# Side-chain changes at a nanobody interface with a DUF2946 protein

The surface covered by the nanobody was a largely hydrophobic patch of helices, strands and loops, interspersed with polar side chains, on a DUF2946 domain-containing protein from Aquaspirillaceae.

Target sequence: MDDSVRAAMAKWPNVPDVFGWLRLDGRGQWWIQDERLSHPAMIEFIQRNYAQDRQGRAFFQNGPQRVFVQCDVSPYVVRYQHGDWRLHDGEAVFWIGGVFLTAEGMLLLDVNRGKLAVVDDRDLTAVLALLHDQERRPLDDDNWVRWLDGTSTLFMTYRPPQPHLPVQLATLANLHEQFHLKVQPEPEAE

Starting nanobody: QLQLVESGGGLVQAGGSLRLSCTASGFAFLMGWFRQGPGKEREFVASISVLTGSTYYADSVKGRFTISRDNAKNTLYLQMNSLKSEDTAVYYCAASFLTYTDDAEDYDYWGKGTRVTVSS

Structure prediction before any mutation:
């Protein structure tokens, strides 16, 4: 925590939480209400002070104030470029422990032990190319339908010698529950 | 990157009123006014949180000055009433990524200032 943040908290200790202003979309882009933030220094400041509370609500700690984040999909977005995986905040992915695919074709990963990250849709074609059946045949319409029916298994191989991961059918709602996430944060009435 | 342009300064008689404006070219979490009188250090005047609309004033201007913001125009205002000769200063618009501060060193974006002279 920065010294300037500690000083501000001491001076303004009873600042209200803010909701409904800051949003993170499925491409890792930040929005203030209806306008996209494009200022790199401000985005870096937000991402450096990004956290989750015990209820799974994401927030930006701006001095004494928590600015809660509406996440369109998940608190994390991952890019896959040139064989490398990186989170939207620049963090490198050192481990993938789960692969989740929705019936609508959205791909999500459990990265760095407990961060649910959606694959940026711009990289989806490249990441789907990493999927294969038990016989190492690439994803196609036939093994997709059989996977949806539960009659075949799909895997993703992301970094040899790491083991290939089974692709799990999921809904976004079930993933939010499983990862204890409240992606549309609201003030608690207590 | 963030540009701030003040306007509205001028000469006014004591007891009079003046409205300063500041147009911003981008978003900030906090906007405020500072002033620097002759031979004095720059001092905090007022600030407004963009997210909450919360306002803060230096004791010397409470009850006389009102800070406000037009979200649609991205424009900050300072309504100065009951002006005193002690209010004579160059007034600076400033912006910060922090939501709460009255310390000039926490503001990284500054306008060039607009002069206010209060005659007796």
């Amino acid at each position: 925590m920065d010294d300037s943040v500690r000083a501000a908290m001491a001076k303004w200790p009873n600042v209200p939480d803010v909701f409904g202003w800051l949003r993170l979309d499925g491409r890792g882009q930040w929005w203030i209400q209806d306008e996209r933030l494009s200022h790199p220094a401000m985005i870096e400041f937000i991402q450096r002070n990004y956290a989750q509370d015990r209820q799974g609500r994401a927030f930006f700690q701006n001095g004494p104030q928590r600015v809660f984040v509406q996440c369109d999909v998940s608190p994390y977005v991952v890019r896959y470029q040139h064989g490398d995986w990186r989170l939207h905040d620049g963090e490198a992915v050192f481990w993938i422990g789960g692969v989740f695919l929705t019936a609508e074709g959205m791909l999500l990963l459990d990265v760095n032990r407990g961060k649910l990250a959606v694959v940026d849709d711009r990289d989806l074609t490249a990441v789907l190319a990493l999927l294969h059946d038990q016989e190492r045949r690439p994803l196609d319409d036939d093994n997709w339908v059989r996977w949806l029916d539960g009659t075949s298994t799909l895997f993703m191989t992301y970094r040899p010698p790491q083991p290939h991961l089974p692709v799990q059918l999921a809904t976004l709602a079930n993933l939010h529950e499983q990862f204890h996430l409240k992606v549309q944060p609201e003030p608690e009435a207590e | 990157q963030l540009q701030l342009v003040e306007s509205g300064g001028g000469l006014v008689q004591a007891g009079g009123s003046l409205r300063l404006s500041c147009t911003a070219s981008g978003f900030a979490f906090l906007m405020g006014w500072f002033r620097q009188g002759p031979g004095k250090e720059r001092e905090f005047v007022a600030s407004i949180s963009v997210l909450t609309g919360s306002t803060y004033y230096a004791d010397s201007v409470k009850g006389r000055f009102t800070i406000s913001r037009d979200n649609a125009k991205n424009t900050l205002y300072l309504q100065m009433n009951s002006l005193k000769s002690e209010d004579t200063a160059v007034y600076y618009c400033a912006a910060s990524f922090l939501t709460y501060t009255d310390d000039a060193e926490d503001y990284d974006y500054w306008g060039k200032g607009t002069r206010v002279t209060v005659s007796s």

Every structure and every effect on binding described here was a computational judgement of a predicted interface, not a measurement. Numbering is sequential along each chain and follows no antibody scheme.

Initially, binder F27, F29, F97 and L98 gathered around the target helix bearing M42 and F45, while binder L51 lay against target V18, W21 and V67. Binder T99 hydrogen-bonded to target N62, and binder Y56 and Y100 met target W12. Binder D102 paired with target K11, and binder Y109 with target H39. Each step altered the best design so far, called the incumbent.

## 1. F29D and F97T

The calculation strongly disfavored F29D with F97T. Binder F29 had rested on target M42 and F60, and binder F97 on target A41, M42 and F45. The variant had no reliable pose, plausibly because small polar groups covered this oily surface poorly.

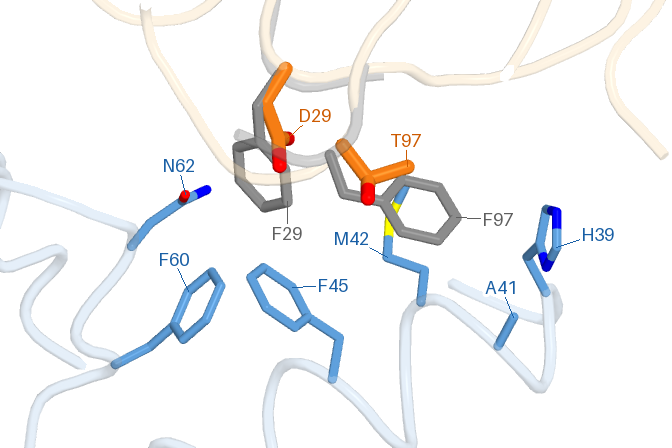
F29D and F97T laid onto the incumbent's pose near target M42, F45 and F60, with old side chains gray, new ones orange and target residues blue. In every panel, a dashed line is a polar contact in that particular model; the text counts only contacts that most of the models share.

## 2. A28Y and D102T

Together, A28Y and D102T were predicted to weaken binding greatly, leaving the nanobody's placement uncertain. Binder A28 had only grazed target M42, where tyrosine may have been too bulky, and neutral threonine could not preserve the salt bridge to target K11.

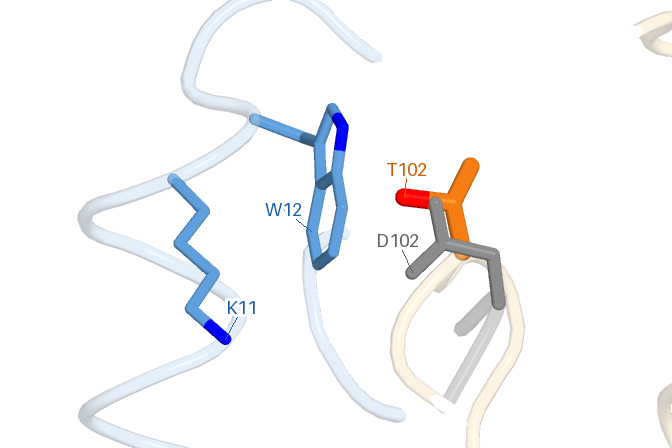
D102T beside target K11 and W12.

## 3. V50W and F97Q

The combination of V50W and F97Q underperformed badly in silico and yielded no dependable complex. Tryptophan added bulk where valine had just reached target W21, while glutamine put a polar amide in place of a ring that had covered the target helix. Either could have been responsible.

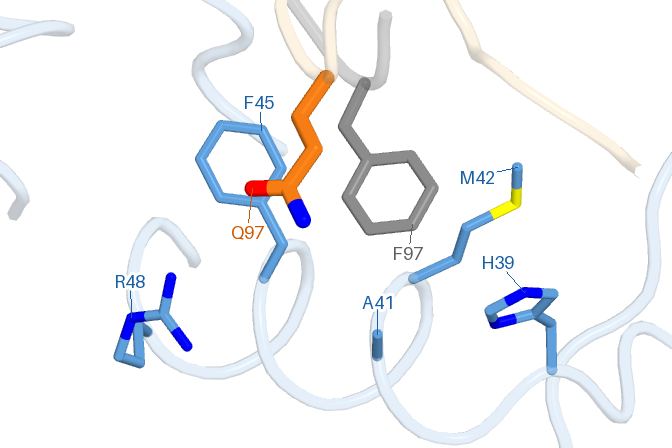
F97Q near target A41, M42 and F45.

## 4. F29V and D102R

With F29V and D102R, the modelled interaction became much weaker. No trustworthy pose emerged, but valine probably lacked the reach to span target M42 and F60, and arginine would have set a like charge against target K11.

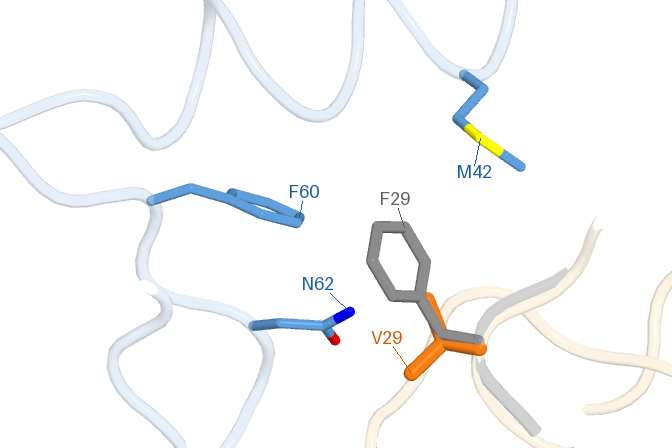
F29V laid onto the incumbent's pose near target M42, F60 and N62.

## 5. Y56L and D102G

Y56L with D102G was computed to be highly unfavorable. The changes removed an aromatic partner of target W12 and the carboxylate facing target K11, and the binder could no longer be placed with confidence.

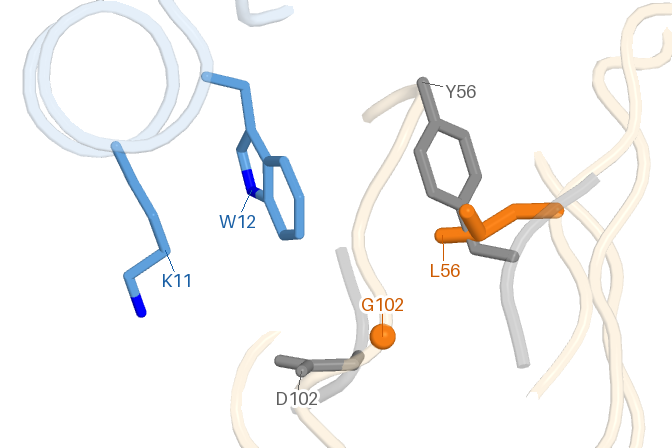
Y56L and D102G beside target K11 and W12.

## 6. Y56F and D102G

Pairing Y56F with D102G also fell far below the incumbent in silico. Keeping a ring for target W12 did not restore a credible pose, which cast suspicion on the glycine, although both this variant and the previous one also lacked the tyrosine hydroxyl.

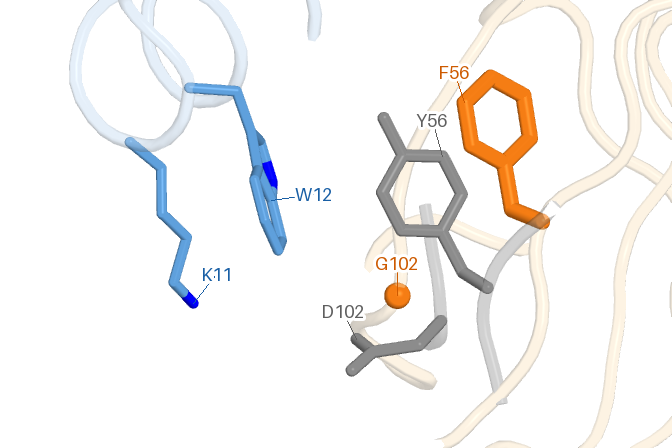
Y56F and D102G beside target K11 and W12.

## 7. S49N and F97L

S49N with F97L was predicted to strengthen binding greatly, and this design became the incumbent. Binder S49 had made no consistent contact, whereas N49 hydrogen-bonded to target Q65, presumably helped by its longer amide side chain. Binder L97 preserved both the hydrophobic contact with target A41, M42 and F45 and the backbone hydrogen bond to target N62. The new bond was a plausible source of the gain, but neither change was tested alone.

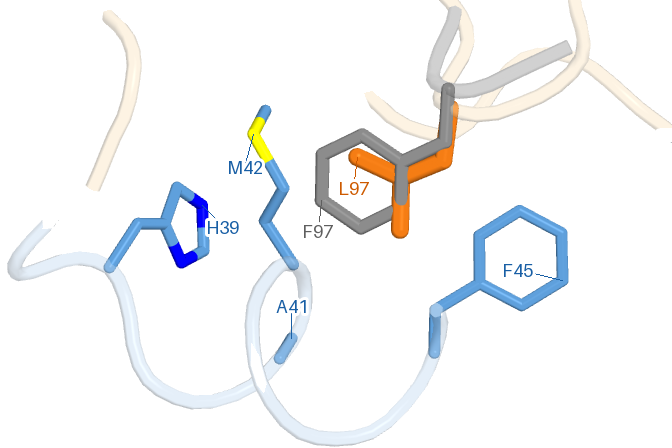
F97L near target H39, A41, M42 and F45.

## 8. L98S and D102W

The calculation heavily disfavored L98S with D102W and gave no convincing pose. Serine offered little to replace leucine's contact with target F45. Binder D102, which in the new incumbent also leaned on target W12, gave way to a large ring unable to form a salt bridge with target K11.

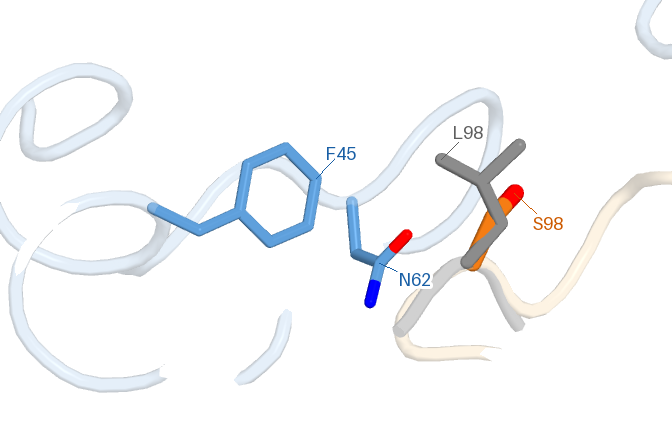
L98S laid onto the incumbent's pose near target F45 and N62.

## 9. Y56E and D102Y

Y56E and D102Y sharply weakened the modelled interaction, leaving its geometry unresolved. An acid and an aromatic ring effectively traded places, which probably suited neither the indole of target W12 nor the positive charge of target K11.

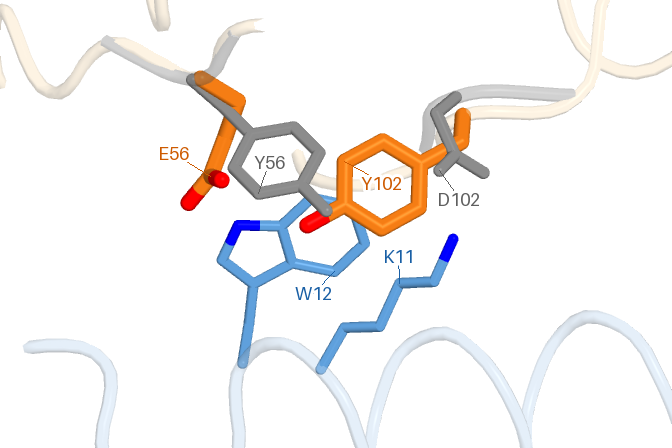
Y56E and D102Y laid onto the incumbent's pose near target K11 and W12.

## 10. Y56F and D102W

Y56F combined with D102W underperformed by a wide margin in silico. Without a reliable complex, there was no sign that extra aromatic surface near target W12 could compensate for losing the charge pair with target K11.

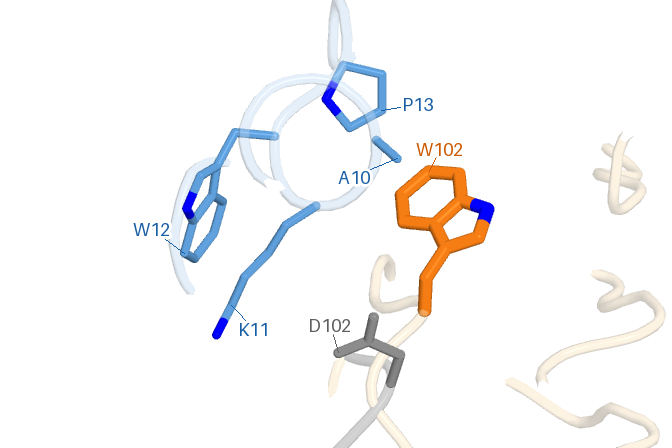
D102W near target A10, K11, W12 and P13.

## 11. F27V and Y56T

F27V with Y56T was predicted to weaken binding. Binder F27 had nestled against target W21, I32 and M42, but valine merely brushed I32 and M42, and threonine scarcely reached target W12. Binder F29 gained contacts with target W21 and I46, apparently too little to offset the missing rings.

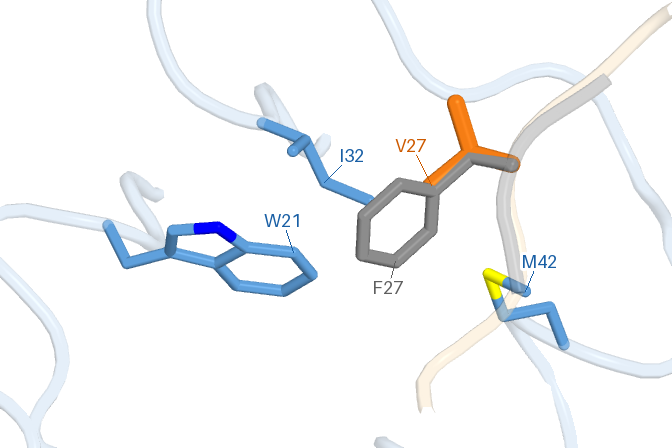
F27V near target W21, I32 and M42.

## 12. V50I and D102Q

V50I with D102Q was computed to be very unfavorable, with no secure placement. Isoleucine added only a little bulk near target W21, and glutamine remained polar but uncharged. This suggested that target K11 needed an acidic partner, although crowding by isoleucine could not be excluded.

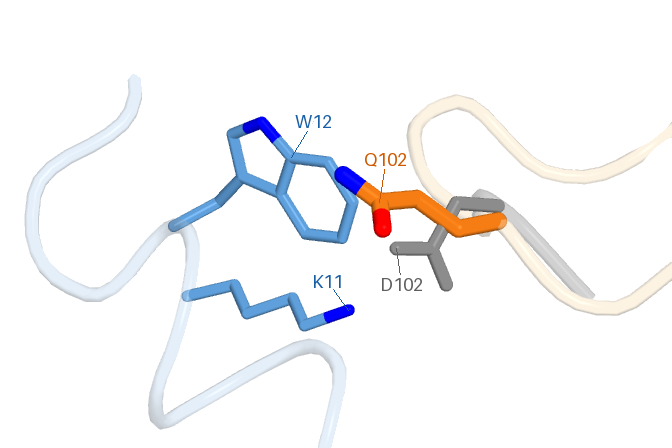
D102Q laid onto the incumbent's pose near target K11 and W12.

## 13. F29H and L51I

The modelled interaction grew far weaker with F29H and L51I, and the pose became uncertain. Binder L51 had fitted against target V18, W21 and V67, with a backbone hydrogen bond to W21. Isoleucine's branch near the backbone may have disturbed that fit, while histidine offered target M42 and F60 a more polar ring.

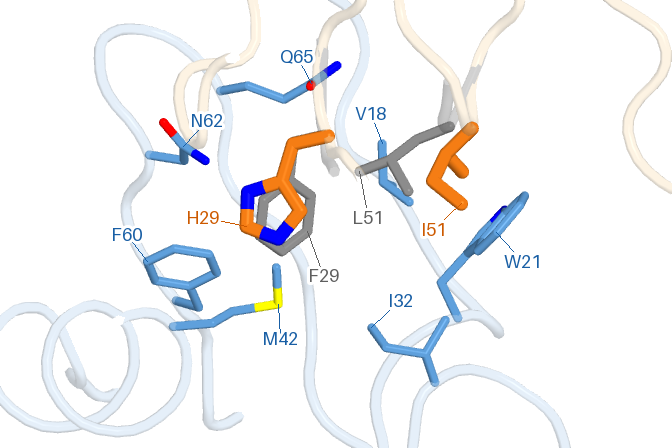
F29H and L51I laid onto the incumbent's pose near target V18, W21, M42 and F60.

## 14. L51K and Y56H

L51K with Y56H was strongly disfavored by the calculation, again without a dependable structure. Lysine would have carried charge into the hydrophobic cluster around target W21, and histidine presented a smaller ring to target W12.

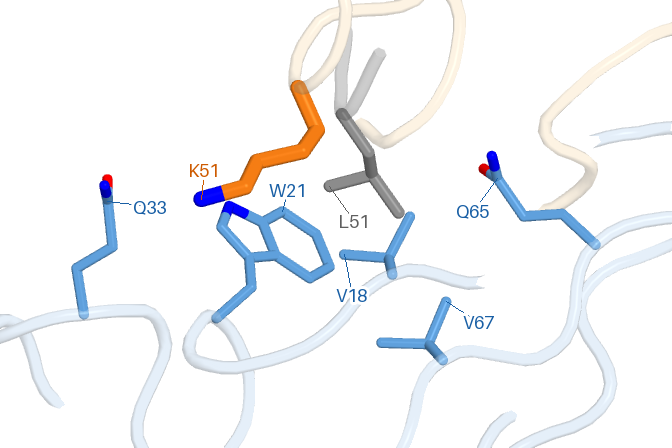
L51K near target V18, W21 and V67.

## 15. T52V and S54D

The design carrying T52V and S54D outperformed the incumbent in silico and replaced it. Binder T52 had only skimmed target P16, V18 and Q65, whereas V52 settled against P16. Exchanging a hydroxyl for a methyl group plausibly suited the nonpolar proline ring. Binder D54 also touched target P16 lightly, where serine had made no stable contact, so the credit could not be assigned to either alone.

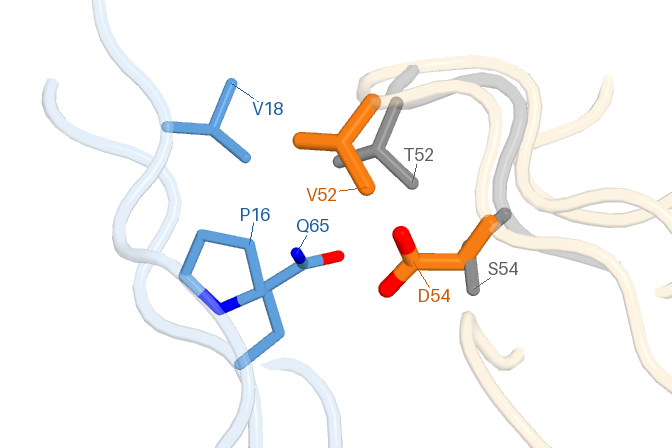
T52V and S54D near target P16, V18 and Q65.

## 16. L97F and D106E

L97F with D106E left predicted binding essentially unchanged, and the incumbent was retained. Phenylalanine kept leucine's contacts and added target H39, while either acid at binder position 106 only grazed target S4. Elsewhere, binder L51 lost its backbone bond to target W21, and binder D102 its contact with target W12. Gains and losses may have cancelled.

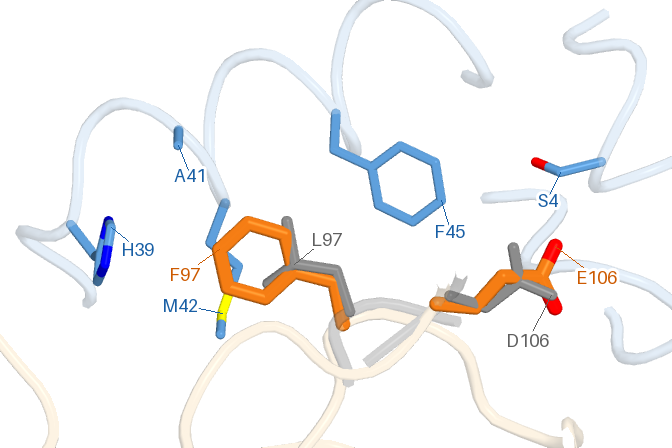
L97F and D106E with target S4, H39, M42 and F45.

## 17. Y56F and L97Y

Y56F with L97Y was computed to be unfavorable. Binder F56 still met target W12, and binder Y97 kept leucine's contacts with the target helix and N62. Only the contact between binder D102 and target W12 disappeared, so the structure explained little of the decline.

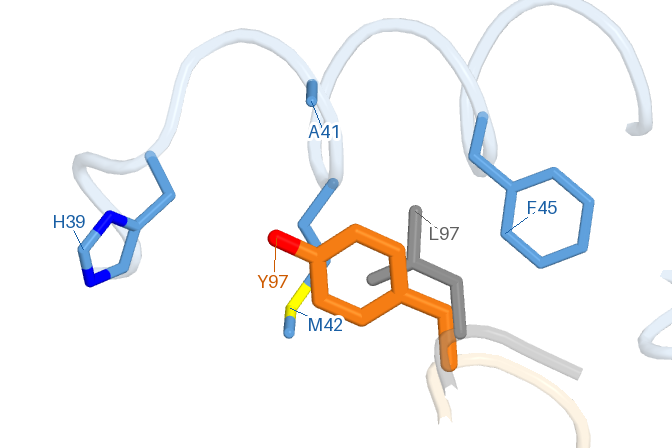
L97Y near target H39, A41, M42 and F45.

## 18. Y56F and Y109L

Y56F and Y109L made the modelled interaction weaker. The contact with target W12 persisted, but binder L109 could not reproduce tyrosine's hydrogen bond to target H39 and found no lasting partner. That loss was a likely contributor, though a cost from Y56F remained possible.

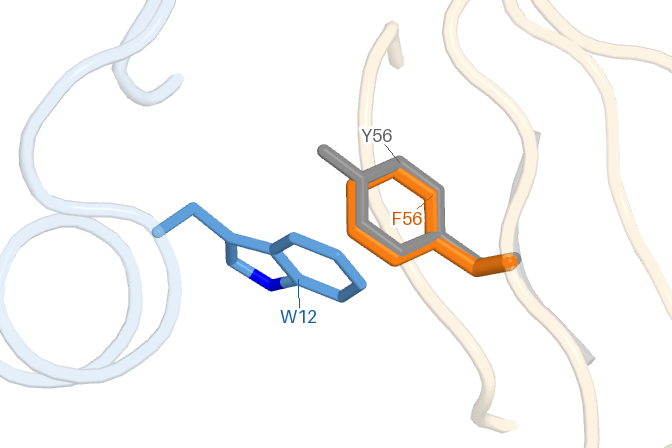
Y56F beside target W12.

## The resulting design and the target's preferences

The best design carried S49N, T52V, S54D and F97L. It far outperformed the starting nanobody in silico, and its interface was predicted with confidence.

Final nanobody: QLQLVESGGGLVQAGGSLRLSCTASGFAFLMGWFRQGPGKEREFVASINVLVGDTYYADSVKGRFTISRDNAKNTLYLQMNSLKSEDTAVYYCAASLLTYTDDAEDYDYWGKGTRVTVSS

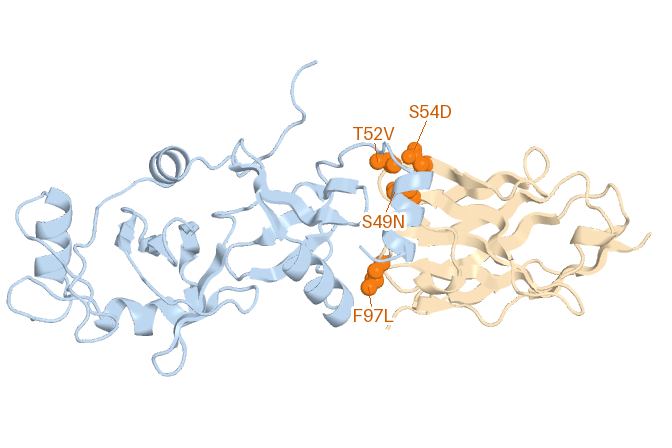
The whole final complex, with the target pale blue, the binder pale orange and the side chains changed by S49N, T52V, S54D and F97L as orange spheres.

The predictions favored broad hydrophobic coverage of the target helix and its neighbors, with phenylalanine at binder positions 27 and 29, leucine or phenylalanine at 97, and leucine at 98. They also favored a design with binder L51 against target V18, W21 and V67, binder V52 on target P16, and binder Y56 and Y100 at target W12.

The preferred polar pairings were binder D102 with target K11, binder N49 with target Q65, binder T99 with target N62, and binder Y109 with target H39. Binder T99 and Y100 were never varied, and all changes came in pairs, so individual preferences remain inferences.

On that basis, the calculations favored keeping binder D102 and Y56, since every variant that replaced either underperformed, and avoiding small, polar or charged substitutes at binder positions 27, 29, 51, 97 and 98.